The target is a RES domain-containing protein from Gammaproteobacteria.

Target sequence: MTETLPSLPRITLRDQTGYRLINSKYPPVSLFDDVADEHEFNALHALQALTNPRLLDQDAILNGLKKGEIPFGIAGCSYAVAPFTHVNPDGSRFSDGSFGVLYVADTVETALAEVAYHQEHYWRRVPGLKFERLVLRGLQVNFSTDYARDATVLPVDHAVYDPCHYHVSQALGAALKNAECAALRYHSVRRRGAVCWGLFTPAGVTGVRQCAHYEMMWDGQAITSIGKITLTKPAPRPRNGRLG

Starting minibinder sequence: MNRAERQARMDELSKRMYELLDEDHEVLRRYEAGEISEEESKRLRKPLAPEFFRVFDEFGQLDAKTHPW

Predicted starting complex, target first:
């Protein structure tokens, strides 16, 4: 494979809002939000660093993140950082699994479409799985960067957007990561006309907050039901009053 | 580790994270109610956070293998 990678225009992203879905088994966003500065955040993560020798590099704190890339003090900081410390080794559209990408979508509906496709592939590989339910917590991610590139200039039939084969898009992602690109804007493959962003660093994230909850139902063949759910158990502790 | 084992472990870790959150919430309630000082609140919260992040890290490693998005 020797396809020339496309040259993408630089764009500025300002006060962008994106949506992401996480496993609802993670606790609510804003854990330890009263951690106000770098010293307290570092103290909280010190034990983790001692148990992972790869974090002994002076320029890296969490699996290769540089100290200056962590947006200390924002709401939901741990959730902004997690995609870069817990990387799927099988990769994603723009990474072969050697580095993290924080994926966010223009709407929750787009995020649901993206998750459903990938979750369906995971479930299809489980022999004999006749029924499964996944409950997802919606996150609103606010971000800004001057160092983004725009793949929406490419036609939707470009090899970067191959629905099943990520080799070309992963080569693009690696080139962008190596060039210290902070974010890529691209067409959603799973929802026609929609937009997604892949963030190659958490540095531009200014906040993460929780919104509604959603469920997906696997019937043994496909995901056939996706819906917003209403919580019926007692409300979470009232820090910001949100119920999903 | 198969899918069922991964889910069972993730359930255990989730439960543990929520328990630590509840303990932290109770310390904050006592501080906001004036029952304990800011210094005592920090002292009581100090052992909770390292265990929480250790559990959070293990959960994150398991969760990352389920889907890339």
């Amino acid at each position: 494979m020797t396809e020339t990678l496309p040259s993408l225009p630089r764009i500025t992203l300002r006060d962008q809002t994106g949506y992401r879905l996480i496993n609802s088994k993670y606790p609510p966003v804003s854990l330890f939000d009263d951690v106000a500065d770098e010293h307290e955040f570092n103290a909280l993560h010190a034990l983790q660093a001692l148990t992972n020798p790869r974090l002994l590099d002076q320029d890296a704190i969490l699996n290769g993140l540089k100290k200056g890339e962590i947006p200390f003090g924002i709401a939901g900081c741990s959730y902004a950082v997690a995609p870069f410390t817990h990387v799927n080794p099988d990769g994603s559209r723009f990474s072969d699994g050697s580095f993290g990408v924080l994926y966010v979508a223009d709407t929750v509906e787009t995020a649901l479409a993206e998750v459903a496709y990938h979750q369906e592939h995971y479930w299809r590989r489980v022999p004999g799985l006749k029924f499964e339910r996944l409950v997802l917590r919606g996150l609103q991610v606010n971000f800004s960067t001057d160092y983004a590139r725009d793949a929406t200039v490419l036609p939707v039939d470009h090899a970067v957007y191959d629905p099943c084969h990520y080799h070309v898009s992963q080569a693009l992602g690696a080139a962008l990561k190596n060039a210290e690109c902070a974010a890529l804007r691209y067409h959603s493959v799973r929802r026609r006309g929609a937009v997604c962003w892949g963030l190659f660093t958490p540095a531009g994230v200014t906040g993460v907050r929780q919104c509604a909850h959603y469920e997906m139902m696997w019937d043994g063949q496909a995901i056939t039901s996706i819906g917003k759910i209403t919580l019926t158990k007692p409300a979470p502790r009232p820090r910001n009053g949100r119920l999903g | 580790m198969n899918r069922a084992e991964r889910q069972a472990r993730m359930d255990e870790l989730s439960k543990r994270m929520y328990e630590l959150l509840d303990e932290d919430h109770e310390v904050l309630r006592r501080y906001e109610a004036g029952e304990i000082s800011e210094e005592e609140s920090k002292r009581l919260r100090k052992p909770l956070a390292p265990e929480f992040f250790r559990v959070f890290d293990e959960f994150g490693q398991l969760d990352a293998k389920t889907h890339p998005w």

Every structure here, and every gain, loss or lack of change, is computed rather than measured.

What happens on changing the binder's aspartate 63, in helix 2, to glutamate?

Prediction: The substitution is neutral relative to the starting design, which serves as the reference. Asp63 hydrogen-bonds to the target's Asn23 and rests against its Tyr26. The longer Glu63 keeps the charge and touches both residues without that bond, suggesting that the bond is dispensable.

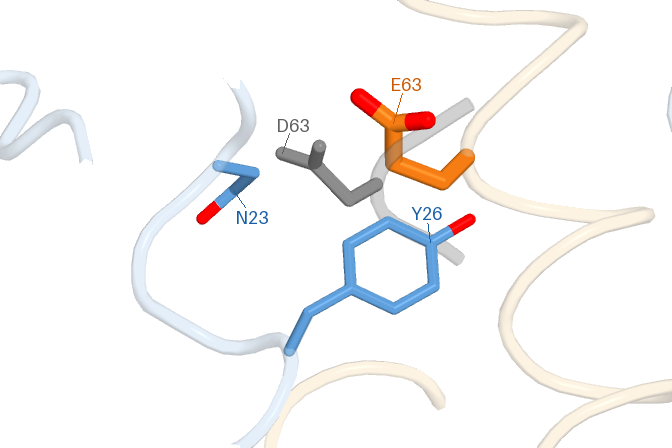
Aspartate 63 to glutamate, with the old side chain gray, the new one orange, and target residues Asn23 and Tyr26 blue. Here and below, any dashes link polar atoms that lie close in one sampled model; only those that persist from model to model count as bonds in the text.

How does histidine 25 to serine, in helix 1, fare?

Prediction: This design scores level with the reference. Neither side chain makes lasting contact with the target, which probably explains the indifference.

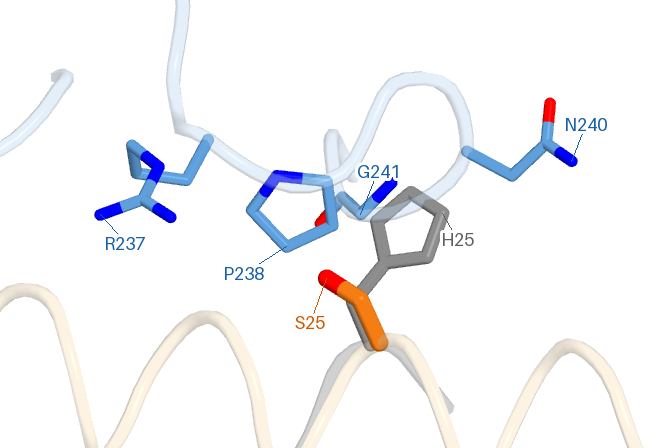
Histidine 25 to serine, with target residues Arg237, Pro238, Asn240 and Gly241.

What does tyrosine 18 to phenylalanine do in helix 1?

Prediction: It is tolerated, without a gain. Tyr18 hydrogen-bonds to the target's Arg137 and Tyr26 backbone. Phe18 loses these bonds but still lies against target Pro27 and Pro28, so the ring may matter more than the hydroxyl. The binder's Trp69 also picks up a hydrogen bond to target Tyr186.

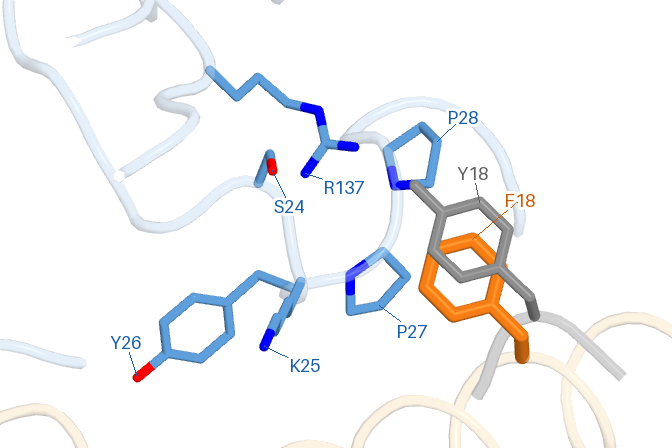
Tyrosine 18 to phenylalanine, with target residues Ser24 through Pro28 and Arg137.

And proline 68 to glycine, in the binder's closing loop?

Prediction: The effect is neutral. Pro68 sits against the target's Ser92 and His118, whereas glycine only grazes His118. The binder shifts, and its His67 gains a backbone hydrogen bond with target Asn88, perhaps offsetting the lost packing.

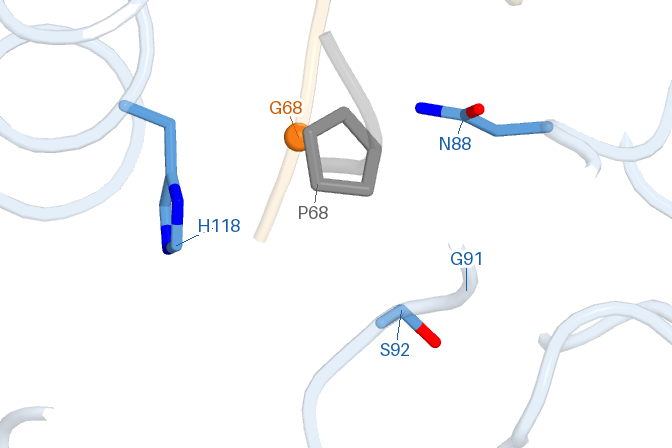
Proline 68 to glycine, with target residues Asn88, Gly91, Ser92 and His118.

What about proline 68 to leucine?

Prediction: This too scores about the same as the reference. Leu68 finds no settled partner on the target, while contacts elsewhere are both gained and lost. Together with glycine, it suggests that proline's packing contributes little.

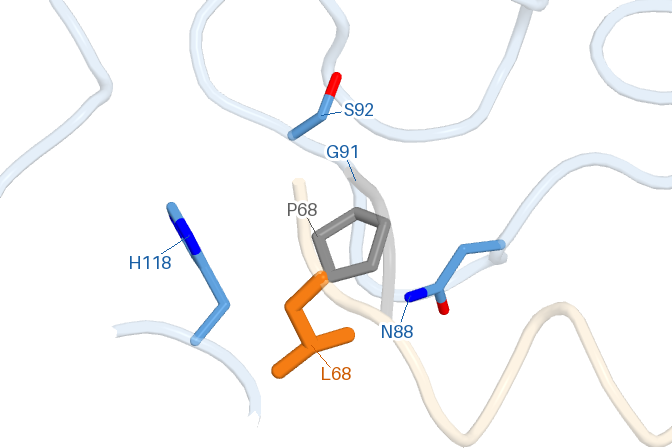
Proline 68 to leucine, with target residues Asn88, Gly91, Ser92 and His118.

What follows from lysine 65 to serine, late in helix 2?

Prediction: The substitution is deleterious. Lys65 only brushes the target's Asn88, Pro89 and Tyr122, and serine holds no contact. Farther away, binder Arg3 leaves target Val126, and binder Tyr18 loses its bond to the target's Tyr26 backbone. The cost may be indirect, as the local contacts hardly explain it.

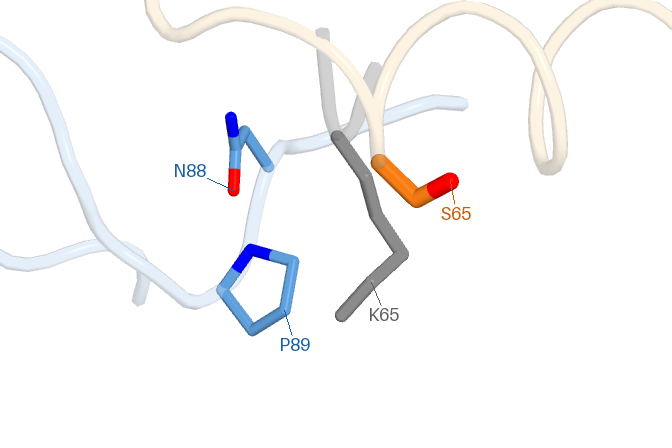
Lysine 65 to serine, with target residues Asn88 and Pro89.

How does the binder take aspartate 63 to proline?

Prediction: The design scores far below the reference. Where aspartate meets target Asn23 and Tyr26, proline's contacts are unknown, because the binder cannot be placed reliably. Proline lacks the amide hydrogen that a helix uses, so distortion of helix 2 is a plausible cause, consistent with the tolerance of glutamate.

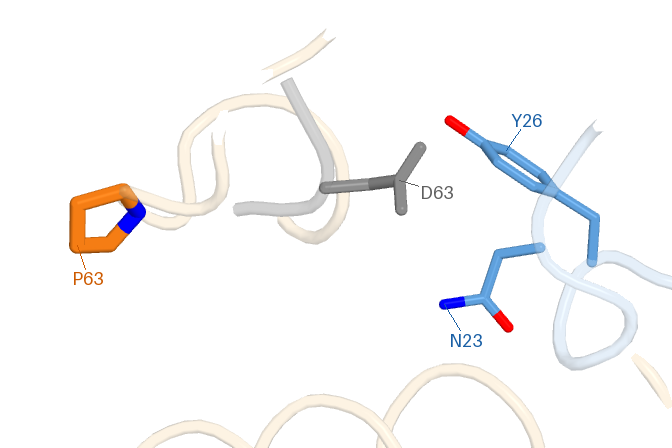
Aspartate 63 to proline, with the variant overlaid on the reference pose beside target Asn23 and Tyr26.

What is the effect of aspartate 24 to arginine, in helix 1?

Prediction: It is expected to destabilize the complex. Asp24 lies against target Phe32. With arginine the binder docks differently, and Arg24 forms a salt bridge with the target's Asp59 and contacts its Leu62 and Asn63. These new contacts apparently fail to make up for the original arrangement.

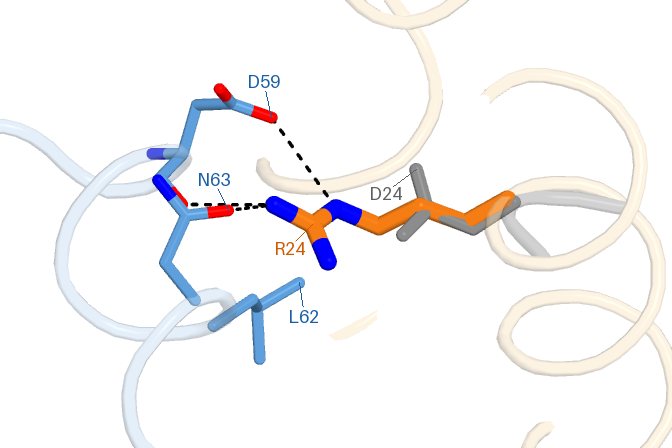
Aspartate 24 to arginine, with the old binder overlaid on the new pose beside target Asp59, Leu62 and Asn63.

Where does phenylalanine 59 to isoleucine, in helix 2, leave the design?

Prediction: Far below the reference. Phe59 lies against the target's Lys25 and Tyr26, and with isoleucine no dependable binding arrangement emerges. A shorter, branched side chain may be unable to cover the surface that the flat ring does.

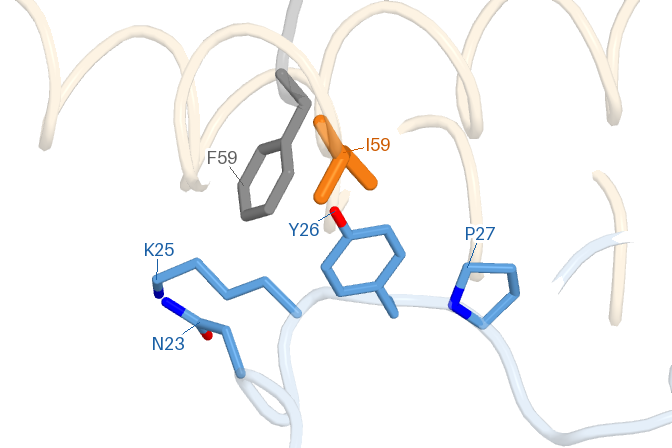
Phenylalanine 59 to isoleucine, with target residues Asn23, Lys25, Tyr26 and Pro27.

What comes of aspartate 57 to glycine, also in helix 2?

Prediction: The substitution is neutral. Asp57 hydrogen-bonds to target His86 through both side chain and backbone, while glycine scarcely reaches it. Those bonds therefore seem to add little.

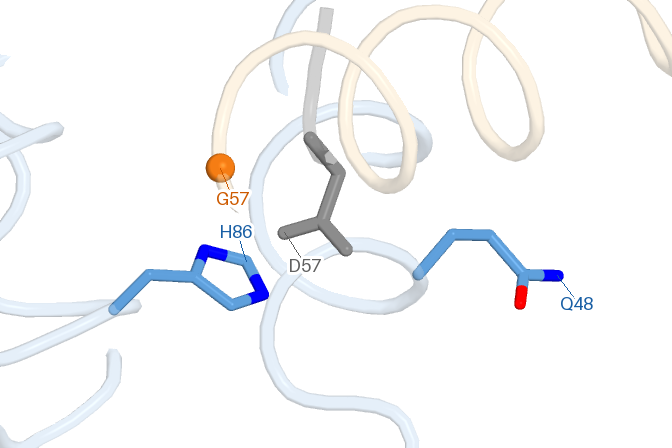
Aspartate 57 to glycine, with target residues Gln48 and His86.

How does phenylalanine 59 to histidine compare?

Prediction: It is severely damaging. The model no longer settles on a trustworthy pose, so nothing shows whether histidine can replace the packing against target Lys25 and Tyr26. Histidine is aromatic but smaller and more polar. With the isoleucine result, this suggests a need for a ring that is also hydrophobic.

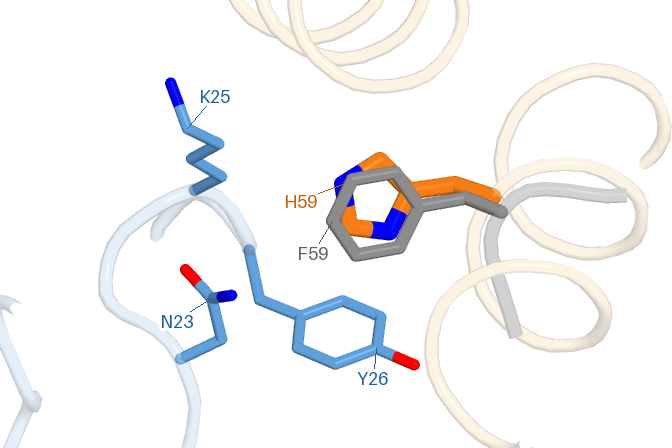
Phenylalanine 59 to histidine, with target residues Asn23, Lys25 and Tyr26.

And aspartate 57 to glutamine?

Prediction: The design roughly matches the reference, which is still the starting sequence. Gln57 keeps the hydrogen bonds to target His86, although the binder shifts, parting its Tyr18 from target Arg137 and its Phe52 from target Phe32. As with glycine, the negative charge appears unnecessary.

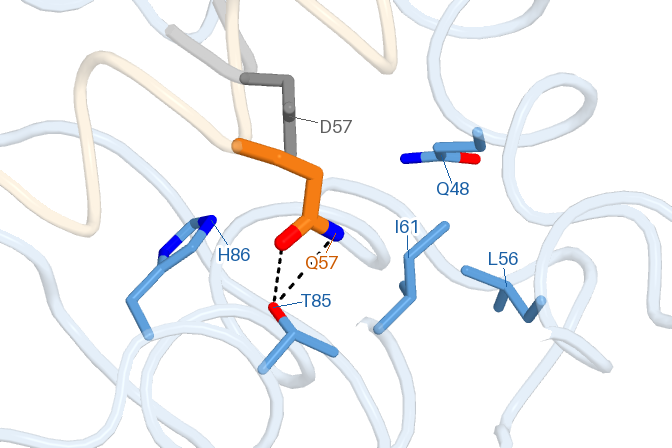
Aspartate 57 to glutamine, with target residues including Gln48, Thr85 and His86.

What does leucine 21 to phenylalanine do in helix 1?

Prediction: It is expected to stabilize the complex, and this design becomes the reference. Leu21 touches the target's Pro28 and Leu31, and the larger ring also reaches Pro27, plausibly covering this nonpolar patch more fully. Nearby, binder Met17 and Tyr18 gain contacts along target Ser24 to Tyr26, although binder Asp63 leaves Tyr26.

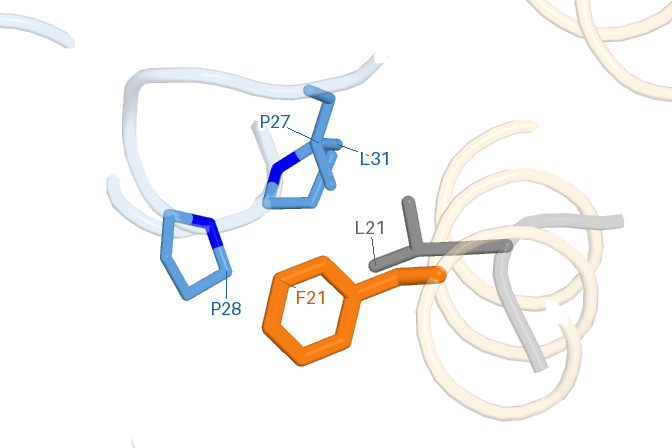
Leucine 21 to phenylalanine, with target residues Pro27, Pro28 and Leu31.

With Phe21 in place, what about tryptophan 69 to glutamine, at the binder's C terminus?

Prediction: The design scores below the reference. Trp69 nestles between a target strand (Tyr103 to Ala105) and helix (Ala111, Glu114, Val115 and His118), hydrogen-bonding to Glu114. Glutamine retains only the Tyr103 contact, probably because it is too small and polar to fill the site. Trp69 stays.

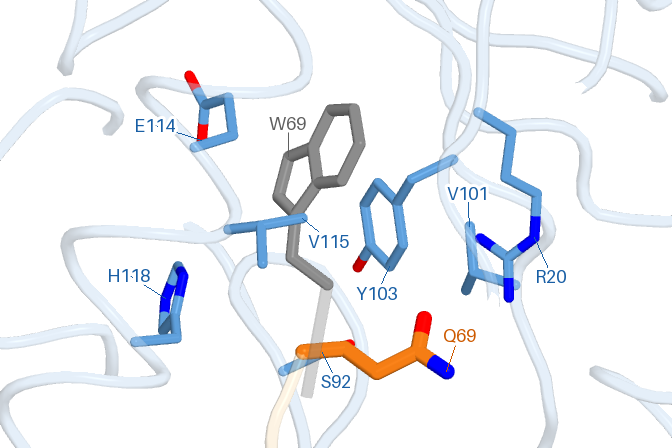
Tryptophan 69 to glutamine, with target residues including Tyr103, Glu114, Val115 and His118.

How does arginine 3 to tyrosine, early in helix 1, fare?

Prediction: It is strongly advantageous, and joins Phe21 in the new reference. Arg3 touches target Val126 and forms a salt bridge with Glu132. Tyr3 trades the charge pair for hydrogen bonds to the target's Trp123 and Glu132, and lies against both as well as Tyr122, Val126 and Leu129. A ring with a polar tip seems well suited to this largely hydrophobic patch.

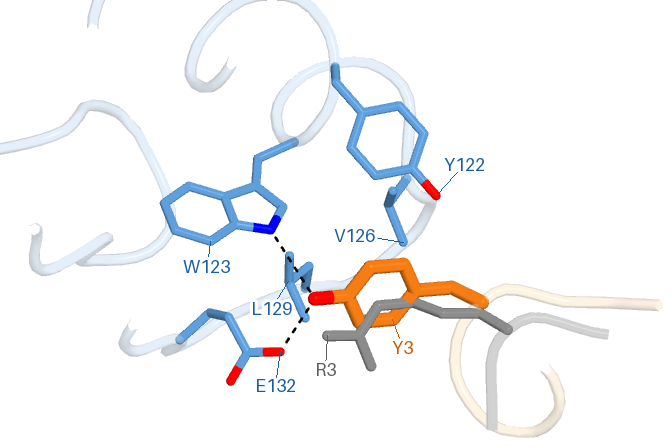
Arginine 3 to tyrosine, with target residues Tyr122, Trp123, Val126, Leu129 and Glu132.

What does tyrosine 18 to phenylalanine do alongside Tyr3 and Phe21?

Prediction: It is again neutral, and the reference keeps Tyr18. Phenylalanine gives up hydrogen bonds to the target's Arg137 and to the backbone of its Ser24 and Tyr26, but stays against Lys25 through Pro28. Once more, the ring appears to do most of the work.

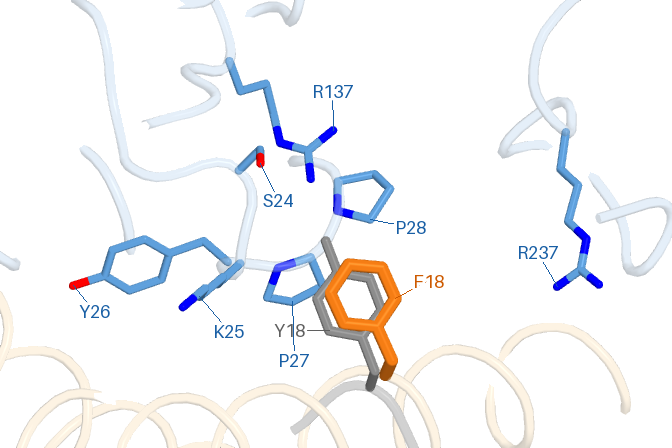
Tyrosine 18 to phenylalanine, with target residues Ser24 through Pro28, Arg137 and Arg237.

The best design overall combines leucine 21 to phenylalanine with arginine 3 to tyrosine. It scores far above the start, and its interface is modelled with confidence.

Final sequence: MNYAERQARMDELSKRMYELFDEDHEVLRRYEAGEISEEESKRLRKPLAPEFFRVFDEFGQLDAKTHPW

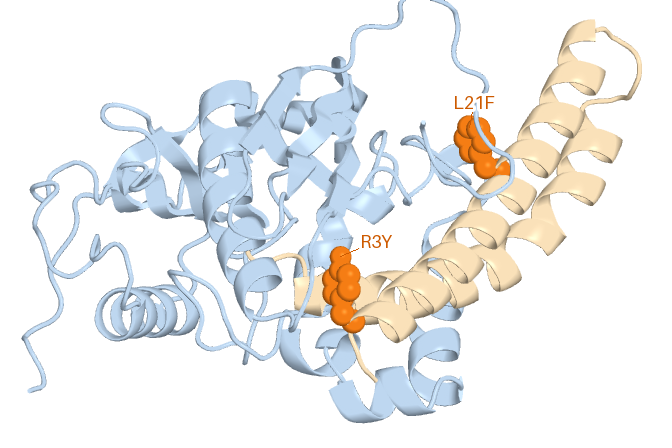
The final complex, with the target pale blue, the binder pale orange and the side chains that differ from the start as orange spheres.

What does this target want from a binder?

The predictions favor aromatic side chains at three sites. At binder position 3, they prefer tyrosine, which offers both packing and hydrogen bonds around the target's Trp123 and Glu132. Along the target loop from Lys25 to Leu31, they favor phenylalanine at binder positions 21 and 59, with either tyrosine or phenylalanine at 18. At position 69, they favor tryptophan, lodged between the target's strand and helix. The binder's Phe52, Phe53 and Phe56 also line the modelled interface, though their importance is untested.

Binder positions 25, 57 and 68 accept the substitutions tried, as 63 accepts glutamate, but without benefit. The predictions argue most strongly against isoleucine or histidine at 59 and proline at 63, and also against arginine at 24, serine at 65 and glutamine at 69.